# An antibody against the acidic loop of YgiN

A proline follows three consecutive acidic residues in a loop of the quinol monooxygenase YgiN from Roseateles. This loop, a second loop and the neighbouring strands and helices form the site addressed here by an antibody Fv. All structures and outcomes described are predictions, and none comes from an experiment.

Target: MSEPAEVELYVYYKLAGAQRQAALAAFAAACQGLSEPRPRLLLRQDEDPATALETWMEIHTGPRAEQTEAALATALAPFVQGGQRHIERFVPLSPLTSA

Starting design: VH: EVQLVQSGAEVKKPGASVKVSCKASGYTFTDAVDHWVRQAPGQGLEWIGYIRLNKGEITYRRKFQGRVTMTADTSTSTVYMELSSLRSEDTAVYYCARYVVSGNQLPQIYWGQGTLVTVSS VL: DVQVTQSPSSLSASVGDRVTITCRSSQSLYYFMGTYLLSWYLHKPGKAPQLLIYEASNRASGVPDRFSGSGSGTDFTLTISSLQPEDFATYYCQQTREKPLTFGQGTKVEIK

A model of the two together, with the target as the first chain:
């Protein structure tokens, strides 16, 4: 039987720019309880001019990706606009070997 | 009920300035993006600019650059738009509009009732 | 500057009619992950504008479901499925993708 594919989760959502520092603190606190690899956090450089909402992306990898995603979903729930976390699921493709 | 209340109608001569206020009531003044929009008689809506309170960022449409100033007073929950060197073409109803974000709720937009500014000799 | 152009400039309709208004942008309004930064407003004389649709297809809070938005890229549509007496107004699209945040010229919906 094949082994389970190692899923990577790409999670994005919007939040208020003014809450950035509080949300970063919540992210950091949640990550203290997590094993490696810890999720990456990215900020989309382009803001929505009308609302000043920011778009964040979390990237969860490794065998515990679903567990780390669940932890961040809980920790960031007070900040995520409309409770809407969008999740894209990927598995690694094996490109040709490195040069 | 959340309300934006604007200052009253103004009649001005060409060359003067006008300062329109927009005061929030019914919620805590925290994070907001305040837009100003006008409508001249028989014309459509025209965006003037915005002030983003969380970053102190201010942007004006180019045609108003140098004549418009937007400011905020968080202690009174009030934002201001001042337009100088008035011309008859500046006769319009001026609206403030505020996006308010609270926690994880979707942004809400609130509009002031409008302020008529008439520029006549 | 990004220009948005509405069509038609005006129309006459009866209560119960299906009404369609289009908005064309001079540039793509794509933002991120299928989102387009185009809003639709309703405006009546003597009243503040009312947001109907944001991000091209999302109804604002409290807006009846007879209002729907669609479109992508540069071409967007507001549809009123069954016109009601309170819907006779001027409608504006606004792009918020790039500053300045420009409005369309407006579409006046009049009673036939």
């Amino acid at each position: 039987m094949s082994e389970p594919a190692e899923v990577e989760l790409y999670v994005y959502y919007k939040l208020a720019g003014a809450q950035r520092q509080a949300a970063l603190a919540a992210f950091a606190a949640a990550c203290q309880g997590l094993s490696e690899p810890r999720p990456r956090l990215l900020l989309r450089q382009d803001e929505d001019p009308a609302t000043a909402l920011e778009t964040w992306m979390e990237i969860h990898t490794g065998p515990r990706a679903e567990q780390t995603e669940a932890a961040l979903a809980t920790a960031l729930a007070p900040f995520v606009q409309g409770g809407q976390r969008h999740i894209e699921r990927f598995v690694p493709l094996s490109p040709l070997t490195s040069a | 009920e959340v309300q934006l209340v604007q200052s009253g109608a103004e009649v001005k001569k060409p060359g003067a300035s006008v300062k329109v206020s927009c005061k929030a009531s019914g919620y805590t003044f925290t994070d907001a993006v305040d837009h100003w929009v006008r409508q001249a008689p028989g014309q459509g809506l025209e965006w003037i600019g915005y002030i983003r309170l969380n970053k102190g960022e201010i942007t004006y449409r180019r045609k108003f650059q140098g004549r418009v100033t937007m400011t905020a007073d968080t202690s009174t929950s009030t934002v201001y738009m001042e337009l100088s060197s008035l011309r008859s073409e500046d006769t319009a109803v001026y609206y403030c509009a505020r996006y308010v974000v609270s926690g994880n709720q979707l942004p809400q937009i609130y509009w002031g009732q409008g302020t008529l500014v008439t520029v006549s000799s | 500057d990004v220009q948005v152009t509405q069509s038609p400039s005006s129309l006459s309709a009866s209560v119960g009619d299906r009404v369609t208004i289009t908005c064309r942008s001079s540039q793509s309004l794509y933002y991120f992950m299928g989102t387009y930064l185009l809003s639709w407003y309703l405006h009546k004389p003597g009243k503040a504008p009312q947001l109907l649709i944001y991000e091209a297809s999302n109804r604002a809070s409290g807006v009846p479901d007879r209002f729907s938005g669609s479109g992508s890229g540069t071409d967007f549509t507001l549809t009123i499925s069954s016109l009601q007496p309170e819907d006779f107004a001027t409608y504006y699209c606004q792009q918020t993708r790039e500053k300045p945040l420009t409005f369309g010229q407006g579409t006046k919906v009049e009673i036939k």

Numbering is sequential along each chain. Antibody residues are marked heavy or light, and unmarked residues belong to YgiN. Each mutant is built on and compared with the running best, and its changes are kept only if it ranks higher.

## Heavy D31E and light Y31W

Heavy Asp31 rests on Ala18, while light Tyr31 lies against Arg44 and Glu47 and hydrogen-bonds to the loop's backbone. Computed binding goes up, and both changes are kept. The glutamate adds a hydrogen bond to the Ala18 backbone, and the tryptophan covers Arg44 and Asp46 through Pro49. Either longer reach or broader packing could be responsible.

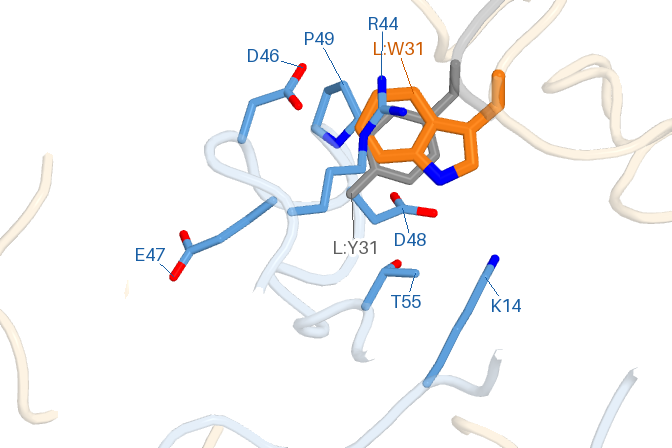
Light Y31W is shown near Arg44 and Asp46 through Pro49, with the old side chain gray, the new orange and the target blue. Here and below, any dashes link polar atoms that lie close in one sampled model; the discussion ignores those that don't recur across predictions.

## Heavy Y99D and light W31V

Heavy Tyr99 touches Ala50 and Thr51, and light Trp31 spans the acidic loop. This mutant ranks far lower. It cannot be placed reliably on the target, perhaps because two large rings are removed together.

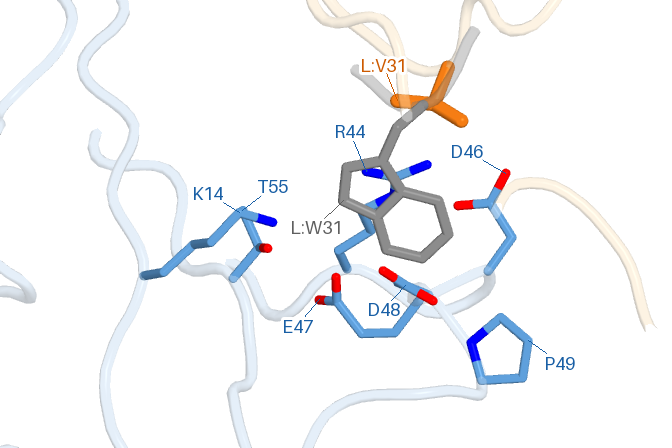
Light W31V appears with Arg44, Asp48 and Pro49.

## Light K99T and L101F

Light Lys99 and light Leu101 both meet Pro49, and the leucine also touches Ala50. The modelled interaction gets weaker. Phenylalanine keeps both partners, but threonine makes no stable contact, so lost cover of Pro49 or the ring's bulk may be the cost.

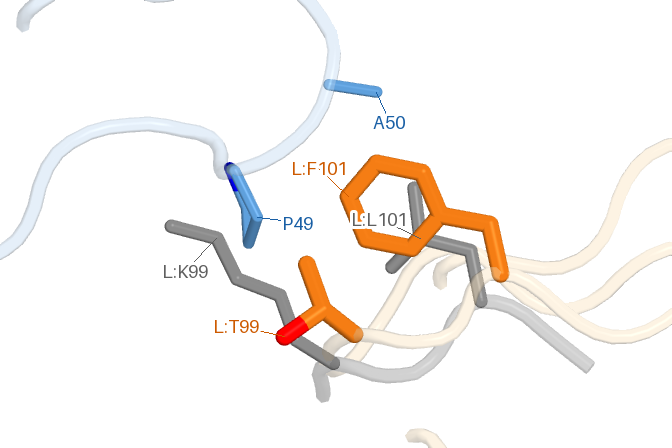
Light K99T and L101F are drawn with Pro49 and Ala50.

## Light M33F and K99F

Light Met33 contacts Tyr12 and Glu88, and light Lys99 touches Pro49. The mutant ranks higher and becomes the running best. Both phenylalanines keep these packing partners, although a backbone hydrogen bond to Tyr12 goes. Rigid rings may fit better than flexible chains, but neither change is tested alone.

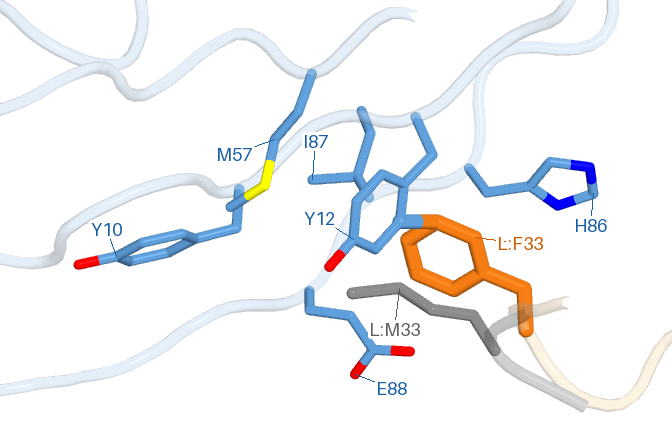
Light M33F is shown with Tyr12, His86 and Glu88.

## Heavy R52N

Heavy Arg52 forms a salt bridge with Glu47 and leans on Ala52. Computed binding stays about level, and arginine is retained. Asparagine only grazes Ala52, but heavy Lys55 now pairs with Glu47, which may compensate.

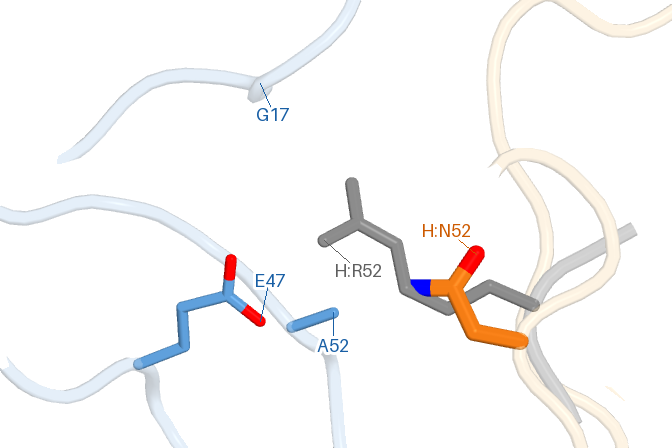
Heavy R52N appears with Glu47 and Ala52.

## Heavy P107Q and light F33N

Heavy Pro107 sits against Thr51 and Leu53, and light Phe33 against Tyr12 and Glu88. Computed binding goes down sharply, and no dependable pose emerges. Polar amides probably replace this nonpolar packing poorly, and losing proline may loosen CDR-H3.

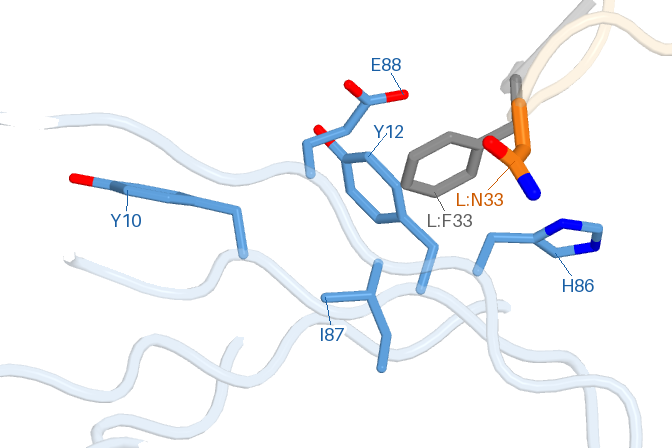
Light F33N is laid onto the earlier design's pose, near Tyr12 and Glu88.

## Heavy L106Y

Heavy Leu106 touches Gly82. With tyrosine, the modelled interaction gets stronger, and the change is carried forward. The ring meets Thr51 instead, while new hydrogen bonds join heavy Gly103 to Gln19 and light Trp31 to Thr55. These gains suggest that both chains settle more snugly.

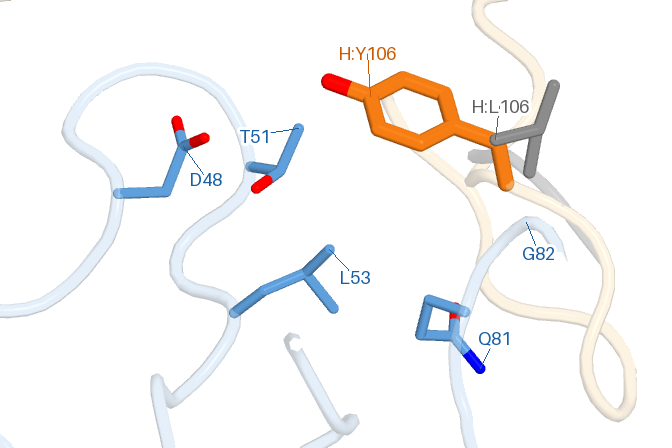
Heavy L106Y is drawn with Thr51, Leu53 and Gly82.

## Heavy G103S

Heavy Gly103 hydrogen-bonds through its backbone to Gln19 and Gln81. The serine mutant ranks lower. Both bonds disappear, as does the one from heavy Asn104 to Ala77. This turn probably needs glycine's small size or backbone freedom.

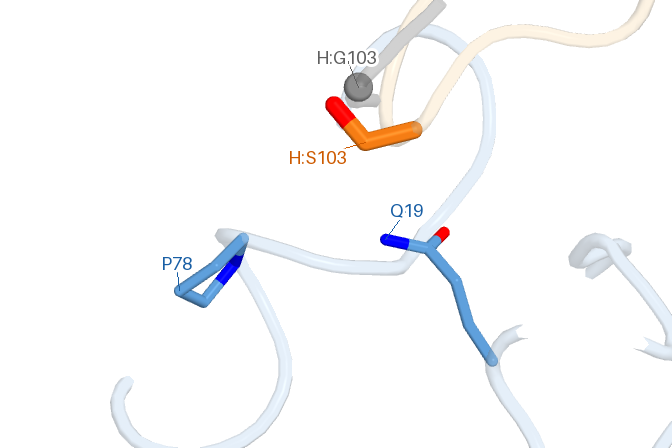
Heavy G103S appears with Gln19 and Pro78.

## Heavy E57L

Heavy Glu57 lies near the similarly charged Glu47. Computed binding goes down. Leucine removes the apparent repulsion but finds no lasting contact, and hydrogen bonds to Gln19 and His86 are lost elsewhere. The local contacts do not explain the result.

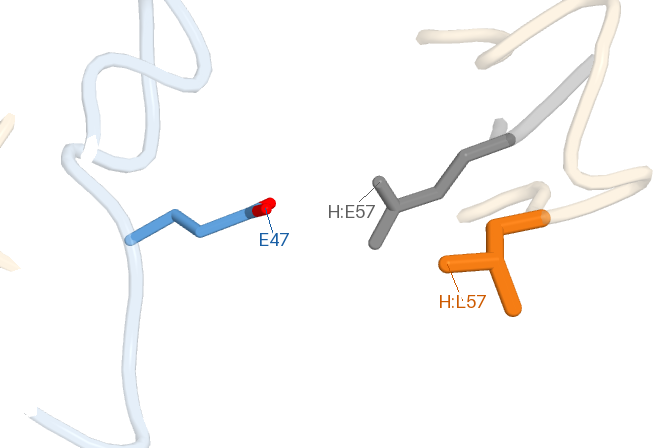
Heavy E57L is shown with Glu47.

## Heavy N104S and light F99W

Heavy Asn104 hydrogen-bonds to the Ala77 and Gly82 backbones and touches Pro78 and Phe79, while light Phe99 covers Pro49. The pair ranks lower. Tryptophan adds a hydrogen bond to the Pro49 backbone, but serine loses Ala77 and Phe79. Its shorter reach may outweigh that gain.

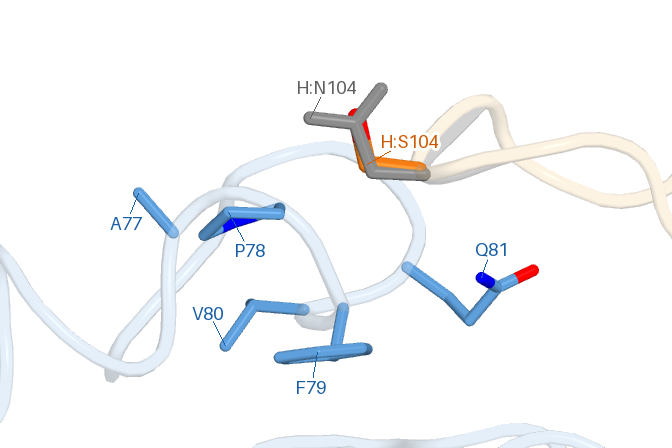
Heavy N104S is drawn with Ala77, Pro78 and Phe79.

## Light W31E

Light Trp31 lies across the acidic loop and hydrogen-bonds to Thr55. The modelled interaction weakens. Glutamate makes a salt bridge with Lys14 but sits near Asp48 and gives up the packing. Broad coverage apparently matters more here than one charge pair.

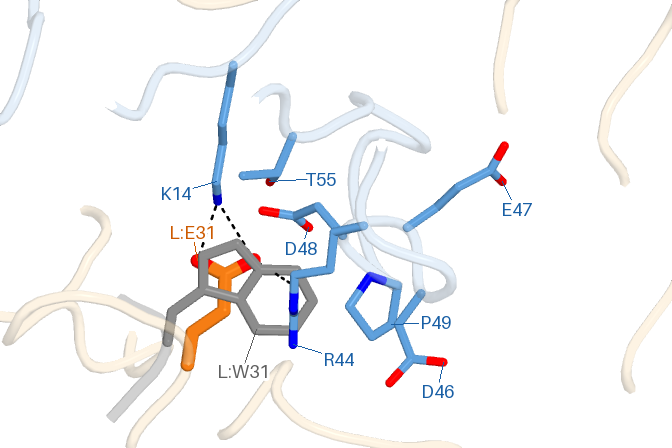
Light W31E appears with Lys14, Asp48 and Thr55.

## Heavy G103Q and Y106L

Heavy Gly103 bonds to Gln19 and Gln81, and heavy Tyr106 rests on Thr51. The modelled interaction gets much weaker. Glutamine touches Gln19 without glycine's hydrogen bonds, and leucine returns to Gly82. The earlier single changes at these positions suggest that both contribute.

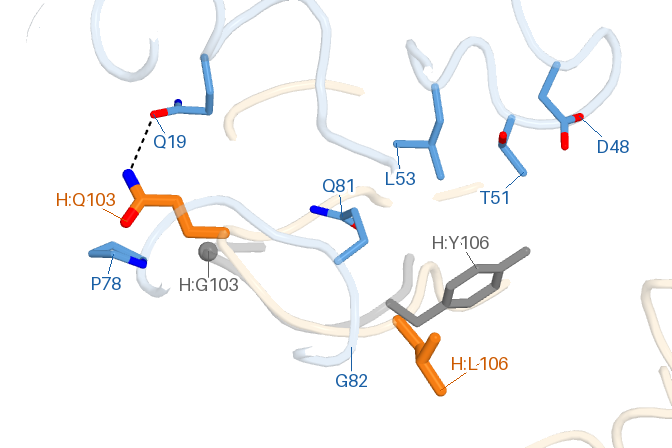
Heavy G103Q and Y106L are shown with Gln19, Thr51 and Gly82.

## Light T96L and L101V

Light Thr96 and light Leu101 both contact Ala50. Computed binding drops steeply. With no trustworthy pose, the cause is uncertain, but enlarging one side chain and shortening the other may distort the space that receives the alanine.

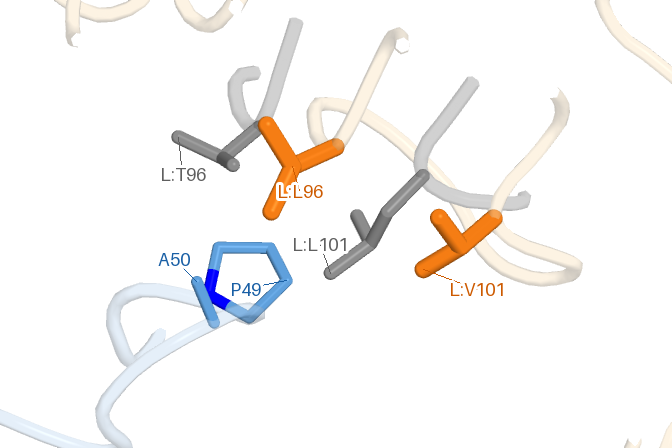
Light T96L and L101V appear with Pro49 and Ala50.

## Light F32G and T35I

Light Phe32 touches Tyr12, Tyr13, Lys14, Thr55 and His86, and light Thr35 hydrogen-bonds to His86. This mutant ranks lower. Glycine only brushes Tyr12 and Arg44, while isoleucine meets Tyr12 but lacks a hydroxyl for His86. Either loss could loosen the hold on the strands.

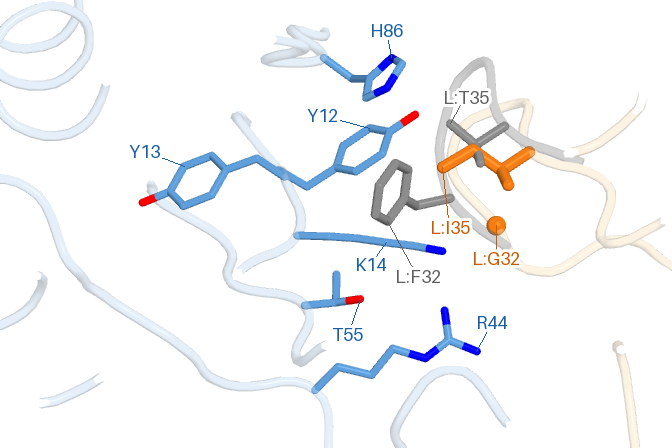
Light F32G and T35I are drawn with Tyr12, Lys14 and His86.

## Heavy N104Y and light W31N

Heavy Asn104 engages Ala77, Pro78, Phe79 and Gly82, while light Trp31 covers the acidic loop. Computed binding goes far down. Tyrosine rests on Ala77, with its backbone bond shifted to Gly83, and the new asparagine holds only Arg44. Disturbing both target loops at once probably accounts for the size of the fall.

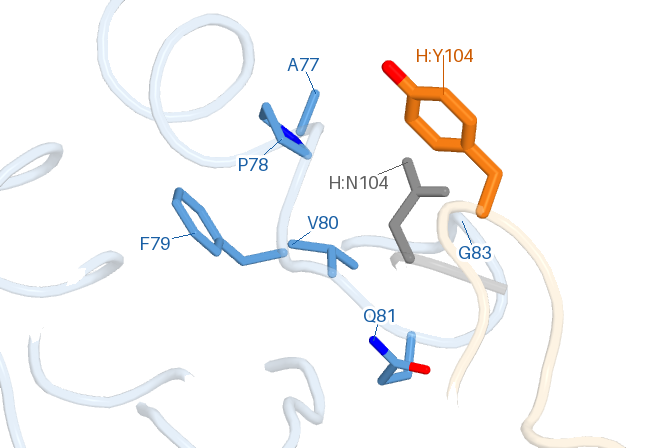
Heavy N104Y is shown with Ala77, Pro78 and Gly83.

## Heavy E31L and light F33N

Heavy Glu31 by now only skims Gly17, Ala18 and Ala52, whereas light Phe33 lies against Tyr12, Ile87 and Glu88. The mutant ranks much lower. Leucine touches Ala18, and asparagine contacts Tyr12 and His86 but loses Ile87 and Glu88. Both mutants containing light F33N fare badly, which points to the missing ring without isolating it.

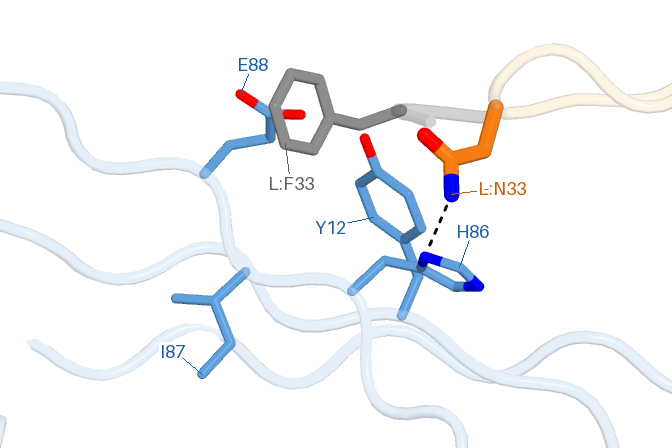
Light F33N appears with Tyr12, His86, Ile87 and Glu88.

## Light T96S and R97K

Light Thr96 contacts Ala50, and light Arg97 sits near the likewise positive Arg44. The modelled interaction gets weaker. Serine makes only glancing contact with Pro49 and Ala50, as does lysine with Pro49. Threonine's methyl group may matter, although the two effects cannot be separated.

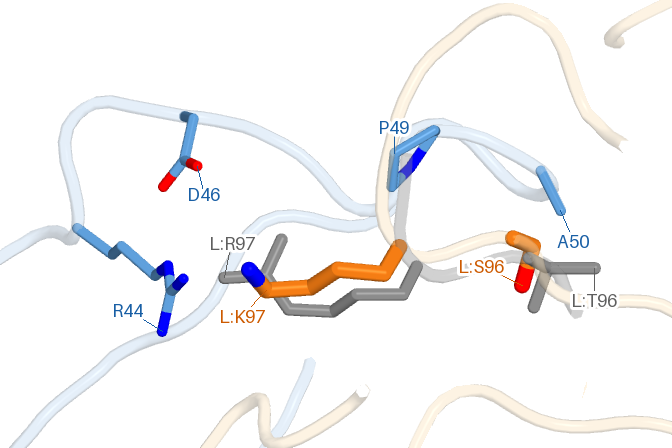
Light T96S and R97K are drawn with Arg44, Pro49 and Ala50.

## The resulting design

The overall best is the heavy L106Y mutant, which also carries heavy D31E and light Y31W, M33F and K99F. It ranks far higher than the start, and its interface is predicted with confidence.

Final design: VH: EVQLVQSGAEVKKPGASVKVSCKASGYTFTEAVDHWVRQAPGQGLEWIGYIRLNKGEITYRRKFQGRVTMTADTSTSTVYMELSSLRSEDTAVYYCARYVVSGNQYPQIYWGQGTLVTVSS VL: DVQVTQSPSSLSASVGDRVTITCRSSQSLYWFFGTYLLSWYLHKPGKAPQLLIYEASNRASGVPDRFSGSGSGTDFTLTISSLQPEDFATYYCQQTREFPLTFGQGTKVEIK

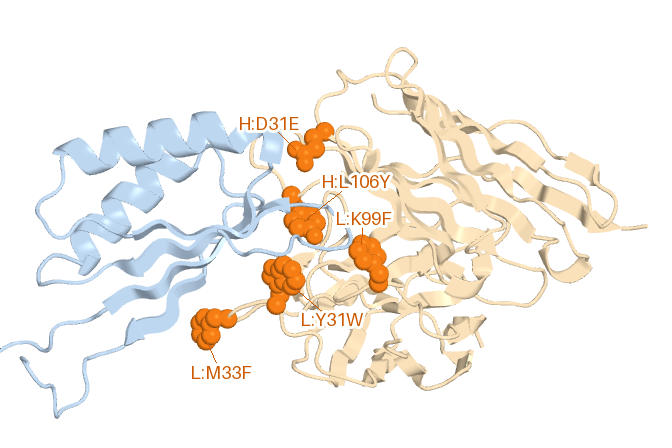
The whole complex shows the target in pale blue and the binder in pale orange, with side chains that differ from the start as orange spheres.

## What YgiN wants from a binder

The predictions favor broad aromatic surfaces, even against the acidic loop. Light Trp31 spans that loop, light Phe99 covers Pro49, and heavy Tyr99 and heavy Tyr106 meet Thr51. On the strands around Tyr12, they favor phenylalanines at light positions 32 and 33. Single changes support light Trp31 and heavy Tyr106, while the evidence for the other rings comes from pairs.

Elsewhere the predictions favor a close fit: glycine at heavy 103 and asparagine at heavy 104 for hydrogen bonding, and threonine at light 96 and leucine at light 101 around Ala50. They disfavor replacing the rings with small or polar side chains, adding a side chain at heavy 103, and resizing the residues beside Ala50. Charge alone is a poor guide, since computed binding goes down both when light Trp31 is traded for a salt bridge and when leucine removes the like charge beside Glu47.